A tryptophan on one helix of Staphylococcus protein vraC is the landmark of the site described here, which also takes in nearby helices, loops and strands. The starting binder, a nanobody, met this target mainly through its CDR3 loop. All structures and binding outcomes were computed, and none was checked by experiment.

Target sequence: MQHCSNVGHSETRMLIIDEFELQAYQASFHYAENDIPPLFFARFWHVFELFQPFITLPITLVETQVTQNAPLPKQPHVQATLTLLEATKIKHFERYRFEMNVNDVLTVHHTFIKQVKL

Starting nanobody: QVQLVESGGGVVQTGDSLMLSCTVSGHISGIKTMGWFRQTPRKQREFVAAIRRSDDNTIYGNSVKGRFTVSRDNAKNMVYLRMNSLKPEDTAVYFCAVQLGPFLNPDALLLYVYWGQGTQVTVSS

Backbone model:
Amino acid sequence: MQHCSNVGHSETRMLIIDEFELQAYQASFHYAENDIPPLFFARFWHVFELFQPFITLPITLVETQVTQNAPLPKQPHVQATLTLLEATKIKHFERYRFEMNVNDVLTVHHTFIKQVKL
Amino acid sequence: QVQLVESGGGVVQTGDSLMLSCTVSGHISGIKTMGWFRQTPRKQREFVAAIRRSDDNTIYGNSVKGRFTVSRDNAKNMVYLRMNSLKPEDTAVYFCAVQLGPFLNPDALLLYVYWGQGTQVTVSS
Repeated sequence: MQHCSNVGHSETRMLIIDEFELQAYQASFHYAENDIPPLFFARFWHVFELFQPFITLPITLVETQVTQNAPLPKQPHVQATLTLLEATKIKHFERYRFEMNVNDVLTVHHTFIKQVKL
Repeated sequence: QVQLVESGGGVVQTGDSLMLSCTVSGHISGIKTMGWFRQTPRKQREFVAAIRRSDDNTIYGNSVKGRFTVSRDNAKNMVYLRMNSLKPEDTAVYFCAVQLGPFLNPDALLLYVYWGQGTQVTVSS
């Protein structure tokens, strides 16, 4: 299984929040102007080098868990850290789990599955 | 860096047909899946239909299967939604959206990274 050696590796990036894209997303999903929806950050996973090998794989997102312990500040830039938590082969599929931590107040866990031919 | 503009919405009667169009512009080379979603007030966006760019494979939400058809024109960078046998429950704002990766979740809302502003479809009794 490729990428097992990267488990525990992290990558930190400054994410650029486009105000017009945020406002459009808030209006589309009926969020208040001061409320940054956690799923807004799903647009950023592809900017991380740690995630690039997974963009070319036929993976399925099967779980997203969100934990938020404080409001996110409305700023044009926020720091985010992506960590590969798990890369495991389970019978007929591979499971990959990532954590994205945004500004130390928002944590998003993504679980992806790739089917494996035996 | 991708822009989506929907058109073709309007007010129609039960049983009518309507075709929505979506123009896709910008850095389109990475687009893998083009989809349609709809939303009524106070509800989550509902998956309607999607088409994969590489092979035109299509998938439909259960509530529209058999009535709606998604298609595209690669030369014009357009995606279409033909809606037949419209019902009052099809009344919604319809959104065009795209996925950049080869993910096998054409109905997964969070995998769509660029969205249009939406076009209103209203179906009268």

Residues are numbered sequentially along each chain, without an antibody numbering scheme. Each trial edited the parent sequence, meaning the best nanobody so far, and was compared with it.

## Trial 1: positions 102 and 104

With p.Pro102Asn/p.Leu104Gln in CDR3, predicted affinity increased. Pro102 had rested against target Ile55 and Thr56. Asn102 kept the Thr56 contact and formed a backbone-to-backbone hydrogen bond with Ile55, plausibly helped by the backbone NH that proline lacks. Gln104 retained leucine's contact with target Pro58 and its backbone bond to Ile59, and also packed against Ile59. Binder Asn105 stopped packing against target Leu61. Neither edit was tested alone, and both entered the parent sequence.

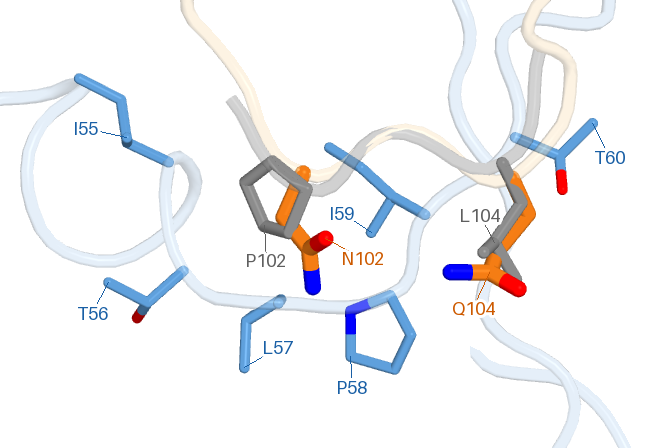
The p.Pro102Asn/p.Leu104Gln edits beside target Ile55 to Thr60, with old side chains gray, new ones orange and target residues blue. In every panel, a dashed line is a polar contact in that particular model; some don't hold up in repeat predictions, and the text doesn't count them.

## Trial 2: position 30

The CDR1 edit p.Gly30Arg left predicted binding about the same. Neither glycine nor arginine made a lasting contact with the target, while binder Phe103 and Leu111 lost their packing against target Trp45. The edit was not kept.

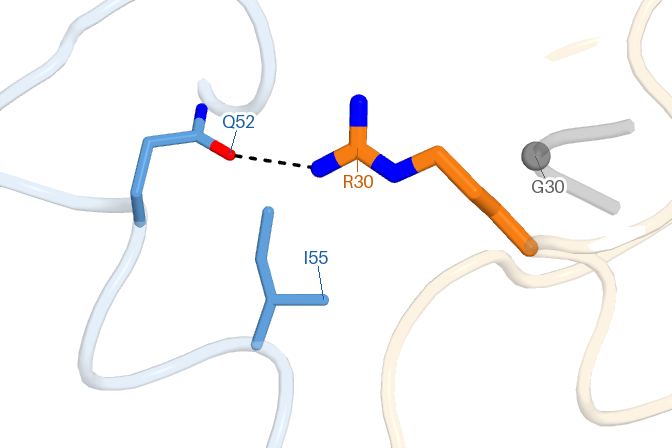
The p.Gly30Arg edit, shown with target Gln52 and Ile55.

## Trial 3: positions 32 and 113

The predicted effect of p.Lys32Asn/p.Val113Phe was roughly neutral. Position 32, in CDR1, had no stable partner before or after. In CDR3, Phe113 preserved valine's packing and backbone hydrogen bond with target Arg43, and also reached Ala42 and Trp45. Meanwhile, the binder's framework Arg45 lost contact with target Phe29. The changes brought no net gain, and the parent sequence stood.

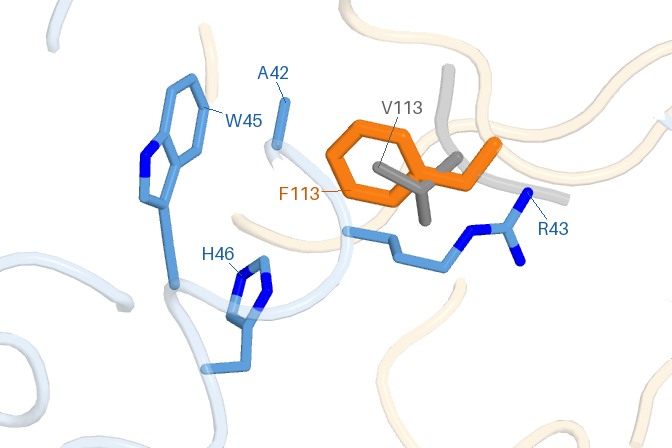
The p.Val113Phe edit among target Ala42, Arg43, Trp45 and His46.

## Trial 4: positions 100 and 110

The CDR3 pair p.Leu100Pro/p.Leu110Ser gave a poorer predicted binder. Leu100 had packed against target His46, whereas proline only grazed His46 and Ile55. Ser110 stayed against target Leu39 and replaced packing on Thr64 with a hydrogen bond. Binder Asn105 regained its packing on target Leu61, but Phe103 and Leu111 both lost target Trp45. Reduced nonpolar contact may explain the decline, though neither edit can be singled out. Both were dropped.

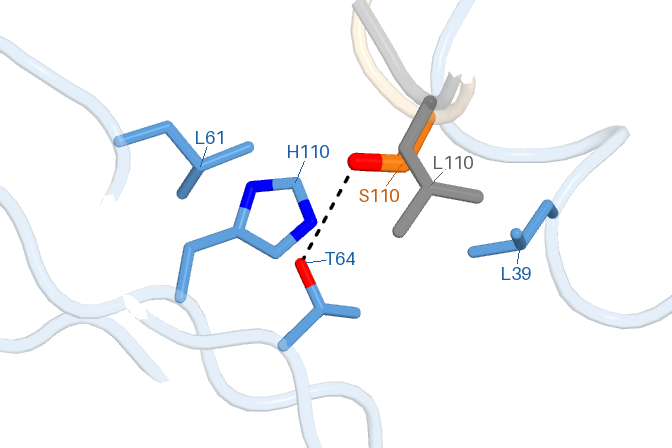
The p.Leu110Ser edit with target Leu39, Leu61, Thr64 and His110.

## Trial 5: position 104

Predicted binding was weaker after p.Gln104Phe. The backbone bond to target Ile59 survived, but the ring lay against Thr60 instead of Pro58 and Ile59. Although binder Asn105 gained packing on target Leu61, binder Arg45, Asn102 and Leu110 lost target Phe29, Thr56 and Thr64, respectively. These scattered losses suggest that the bulky ring shifted the nanobody's seating. Gln104 stayed.

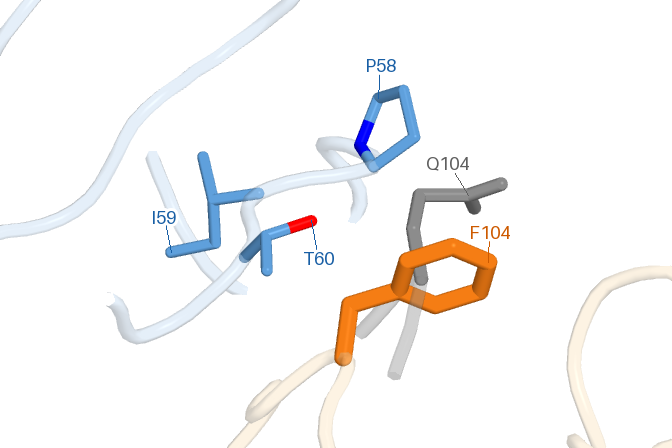
The p.Gln104Phe edit alongside target Pro58, Ile59 and Thr60.

## Trial 6: position 105

The CDR3 variant p.Asn105Ser was predicted to bind more weakly. Serine still hydrogen-bonded to the backbone of target Leu61, but asparagine's packing against Thr60 was gone. The shorter side chain apparently did only part of the job, and Asn105 was retained.

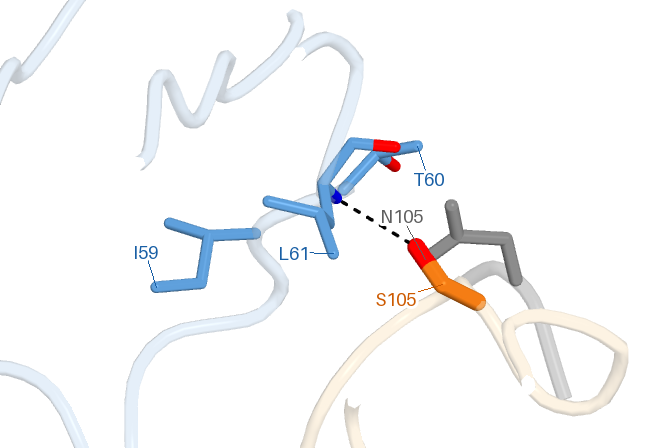
The p.Asn105Ser edit next to target Ile59, Thr60 and Leu61.

## Trial 7: positions 111 and 113

With p.Leu111Phe/p.Val113Gln in CDR3, predicted affinity decreased sharply. In the parent sequence, Leu111 lay against target Trp45 and Leu61, and Val113 against Arg43. The variant could not be placed reliably on the target, so its contacts are unknown. A rigid ring may have crowded the space that leucine filled, but the glutamine could also be responsible. Neither edit was kept.

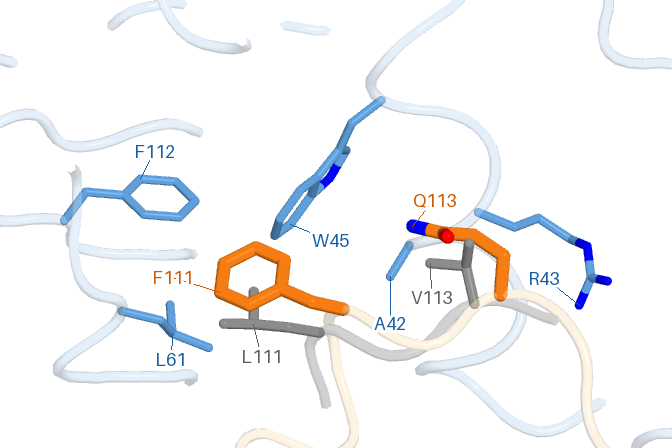
The p.Leu111Phe/p.Val113Gln edits with target Ala42, Arg43, Trp45, Leu61 and Phe112.

## Trial 8: positions 102 and 114

The CDR3 edits p.Asn102Leu/p.Tyr114Leu had a negative predicted effect. Leu102 reproduced asparagine's backbone bond with target Ile55 and its contact with Thr56. Tyr114 had packed against target Glu21, whereas Leu114 merely brushed Arg43, and binder Phe103 lost target Trp45. The contacts point toward the missing tyrosine, although the edits were not tested separately. The parent sequence was unchanged.

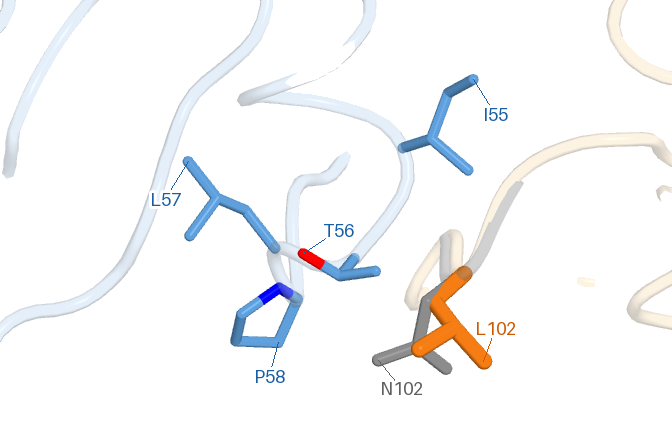
The p.Asn102Leu edit beside target Ile55, Thr56, Leu57 and Pro58.

## Trial 9: positions 100 and 103

Introducing p.Leu100Asn/p.Phe103Val produced a far poorer predicted binder. Leu100 had contacted target His46, and Phe103 had sat among target Trp45, Ile59 and Phe112. No dependable model of the new complex emerged. Valine is probably too short to span that hydrophobic cluster, though making position 100 polar may have contributed. Both edits were discarded.

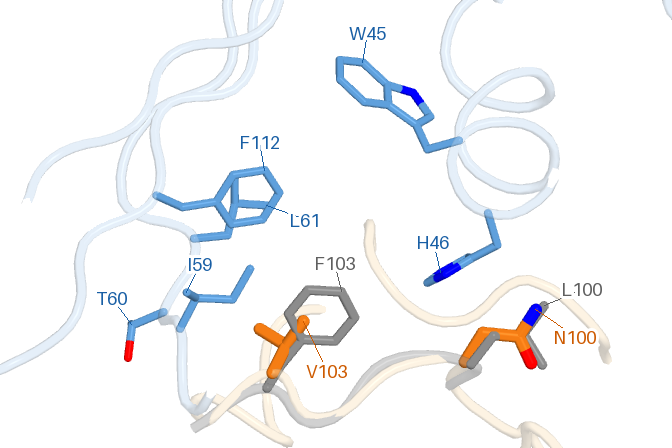
The p.Leu100Asn/p.Phe103Val edits with target residues including Trp45, His46, Ile59 and Phe112.

## Trial 10: position 110

The p.Leu110Glu variant was predicted to bind more tightly. Leucine had touched target Leu39 and Thr64; glutamate packed against Leu61 and Thr64 and hydrogen-bonded to Thr64. Binder Asn105 also gained packing on target Leu61, and Val113 on target Ala42. Glutamate may suit this mixed surface because its methylene groups can pack while its carboxylate accepts a hydrogen bond. The shorter serine in trial 4 had bonded to Thr64 without packing against it. Glu110 joined the parent sequence.

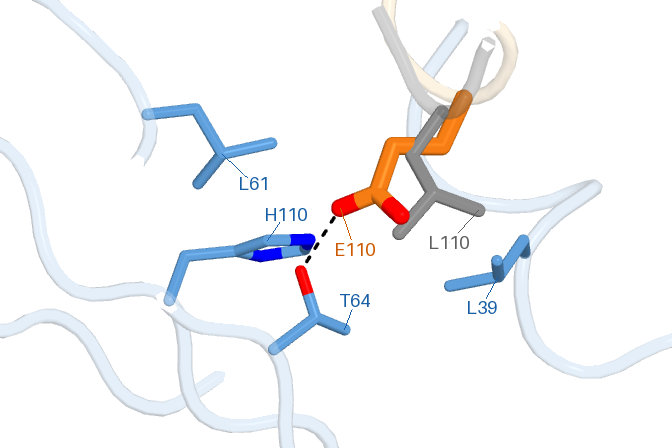
The p.Leu110Glu edit among target Leu39, Leu61, Thr64 and His110.

## Trial 11: position 105

Predicted binding became much weaker with p.Asn105Pro. Asn105 had packed against target Thr60 and Leu61 and hydrogen-bonded to the Leu61 backbone, while the variant's placement was too uncertain to read. Proline cannot donate a hydrogen bond and restricts the backbone, either of which could disrupt the fit along this target strand. The edit was dropped.

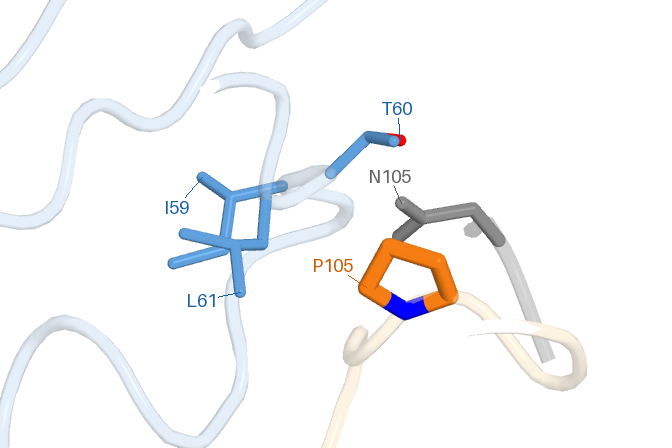
The p.Asn105Pro edit, shown with target Ile59, Thr60 and Leu61.

## Trial 12: positions 103 and 105

For p.Phe103Val/p.Asn105Phe, the predicted effect was strongly negative. The pair removed both the ring that met target Trp45, Ile59 and Phe112 and the amide that bonded to Leu61. No trustworthy bound arrangement was found, so the cost cannot be divided between them, although Val103 had also featured in the steep decline of trial 9. Neither edit was carried forward.

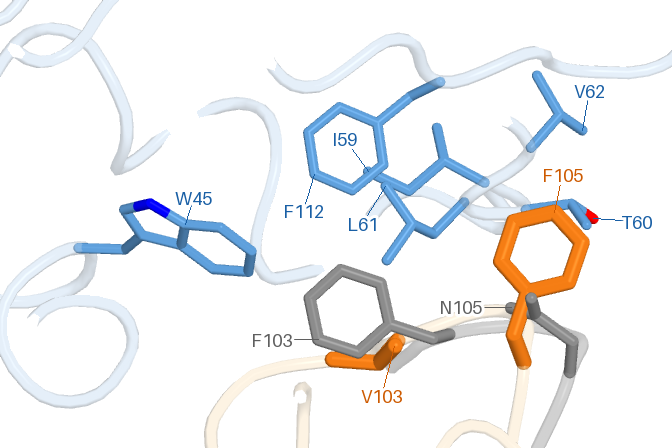
The p.Phe103Val/p.Asn105Phe variant laid onto the earlier design's pose, with target Trp45, Ile59 to Val62 and Phe112.

## Trial 13: positions 30 and 32

Predicted affinity increased greatly with p.Gly30Arg/p.Lys32Tyr. Gly30 had lacked a steady partner, and Lys32 had only skimmed target Ile55. Now Arg30 packed against target His46 and Tyr32 against Ile55, bringing CDR1 into the interface. Binder Asn102 added a hydrogen bond to the backbone of target Thr56 and contact with Leu57, while Asn105 lost its packing on target Leu61.

An aromatic ring plausibly suits isoleucine better than a charged lysine does. Arg30 alone had been neutral in an earlier parent sequence, which suggests that the tyrosine or the combination mattered, but Tyr32 was never tested alone. Both edits entered the parent sequence.

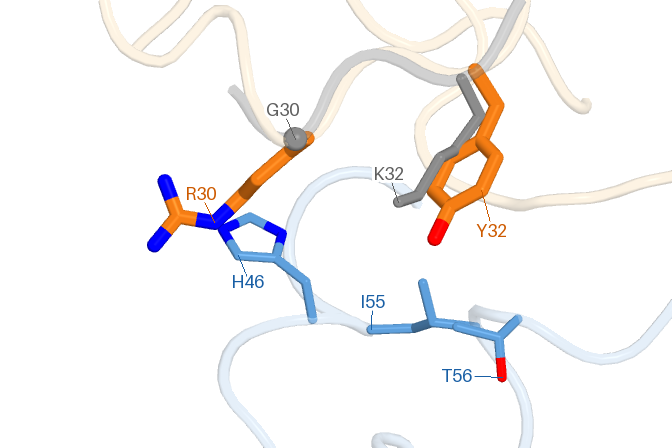
The p.Gly30Arg/p.Lys32Tyr edits beside target His46, Ile55 and Thr56.

## Trial 14: position 105

The nanobody carrying p.Asn105Arg was predicted to bind far more weakly. Arginine kept the contact with target Thr60 and the bond to the Leu61 backbone, and added packing on Leu61. Binder Phe103 also gained target Phe51. These contacts do not explain the decline. Asn105 remained.

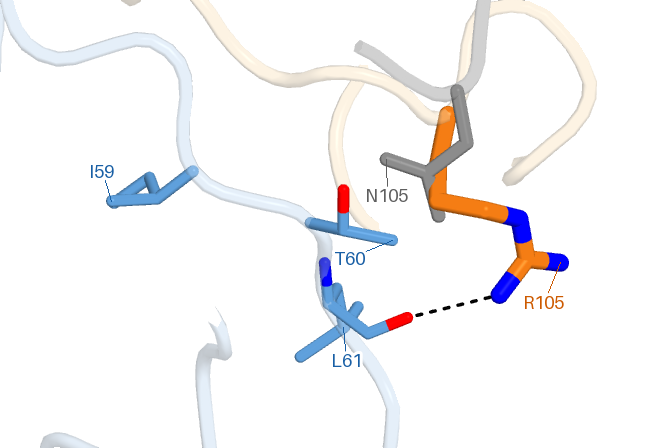
The p.Asn105Arg edit alongside target Ile59, Thr60 and Leu61.

## Trial 15: position 103

After p.Phe103Leu, predicted affinity decreased. Leucine reached the same target residues as phenylalanine: Trp45, Ile59 and Phe112. Elsewhere, binder Leu100 gained target Arg43, Gln104 gained target Thr60, and the Glu110 backbone bonded to target Tyr25. However, binder Tyr32, Arg45 and Glu110 lost target Ile55, Phe29 and Leu61, respectively. The smaller side chain may have filled the cluster less well and let the interface shift. Phe103 was retained.

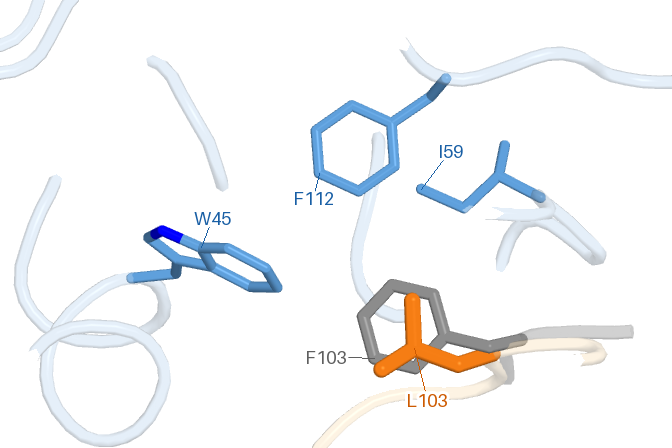
The p.Phe103Leu edit among target Trp45, Ile59 and Phe112.

## The resulting design

The best design came from trial 13 and carried p.Gly30Arg/p.Lys32Tyr/p.Pro102Asn/p.Leu104Gln/p.Leu110Glu. Its predicted binding was much stronger than the starting nanobody's, and its interface was modelled with confidence.

Final sequence: QVQLVESGGGVVQTGDSLMLSCTVSGHISRIYTMGWFRQTPRKQREFVAAIRRSDDNTIYGNSVKGRFTVSRDNAKNMVYLRMNSLKPEDTAVYFCAVQLGNFQNPDALELYVYWGQGTQVTVSS

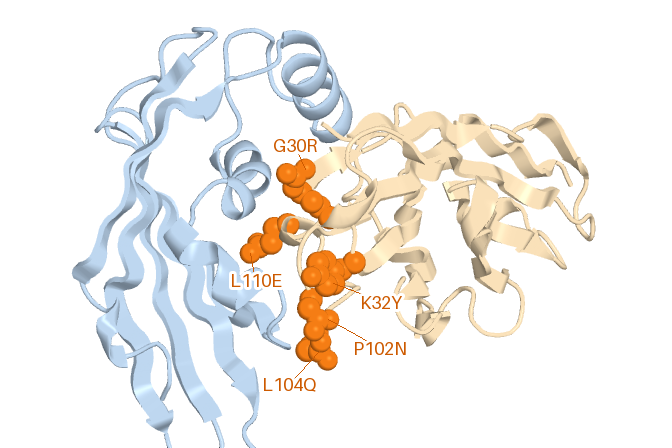
The whole final complex, with the target pale blue, the binder pale orange and side chains that differ from the start as orange spheres.

The predictions favor a CDR3 that runs along target Ile55 to Leu61 and hydrogen-bonds to its backbone, using the modestly sized polar residues Asn102, Gln104 and Asn105. Around target Trp45 they favor hydrophobic side chains, with an aromatic ring at binder position 103 and leucine at 111. Position 110 fared best with glutamate, which both packed against and bonded to target Thr64. In CDR1, Arg30 and Tyr32 together extended the interface over target His46 and Ile55. Binder Val113 and Tyr114 covered target Arg43, while binder Leu109 and framework Arg45 and Trp115 gathered around target Phe29.

The predictions argue against replacing binder Asn105, shrinking Phe103 or putting phenylalanine at 104. Less directly, since those edits came in pairs, they also discourage giving up Leu100, Leu111 or Tyr114.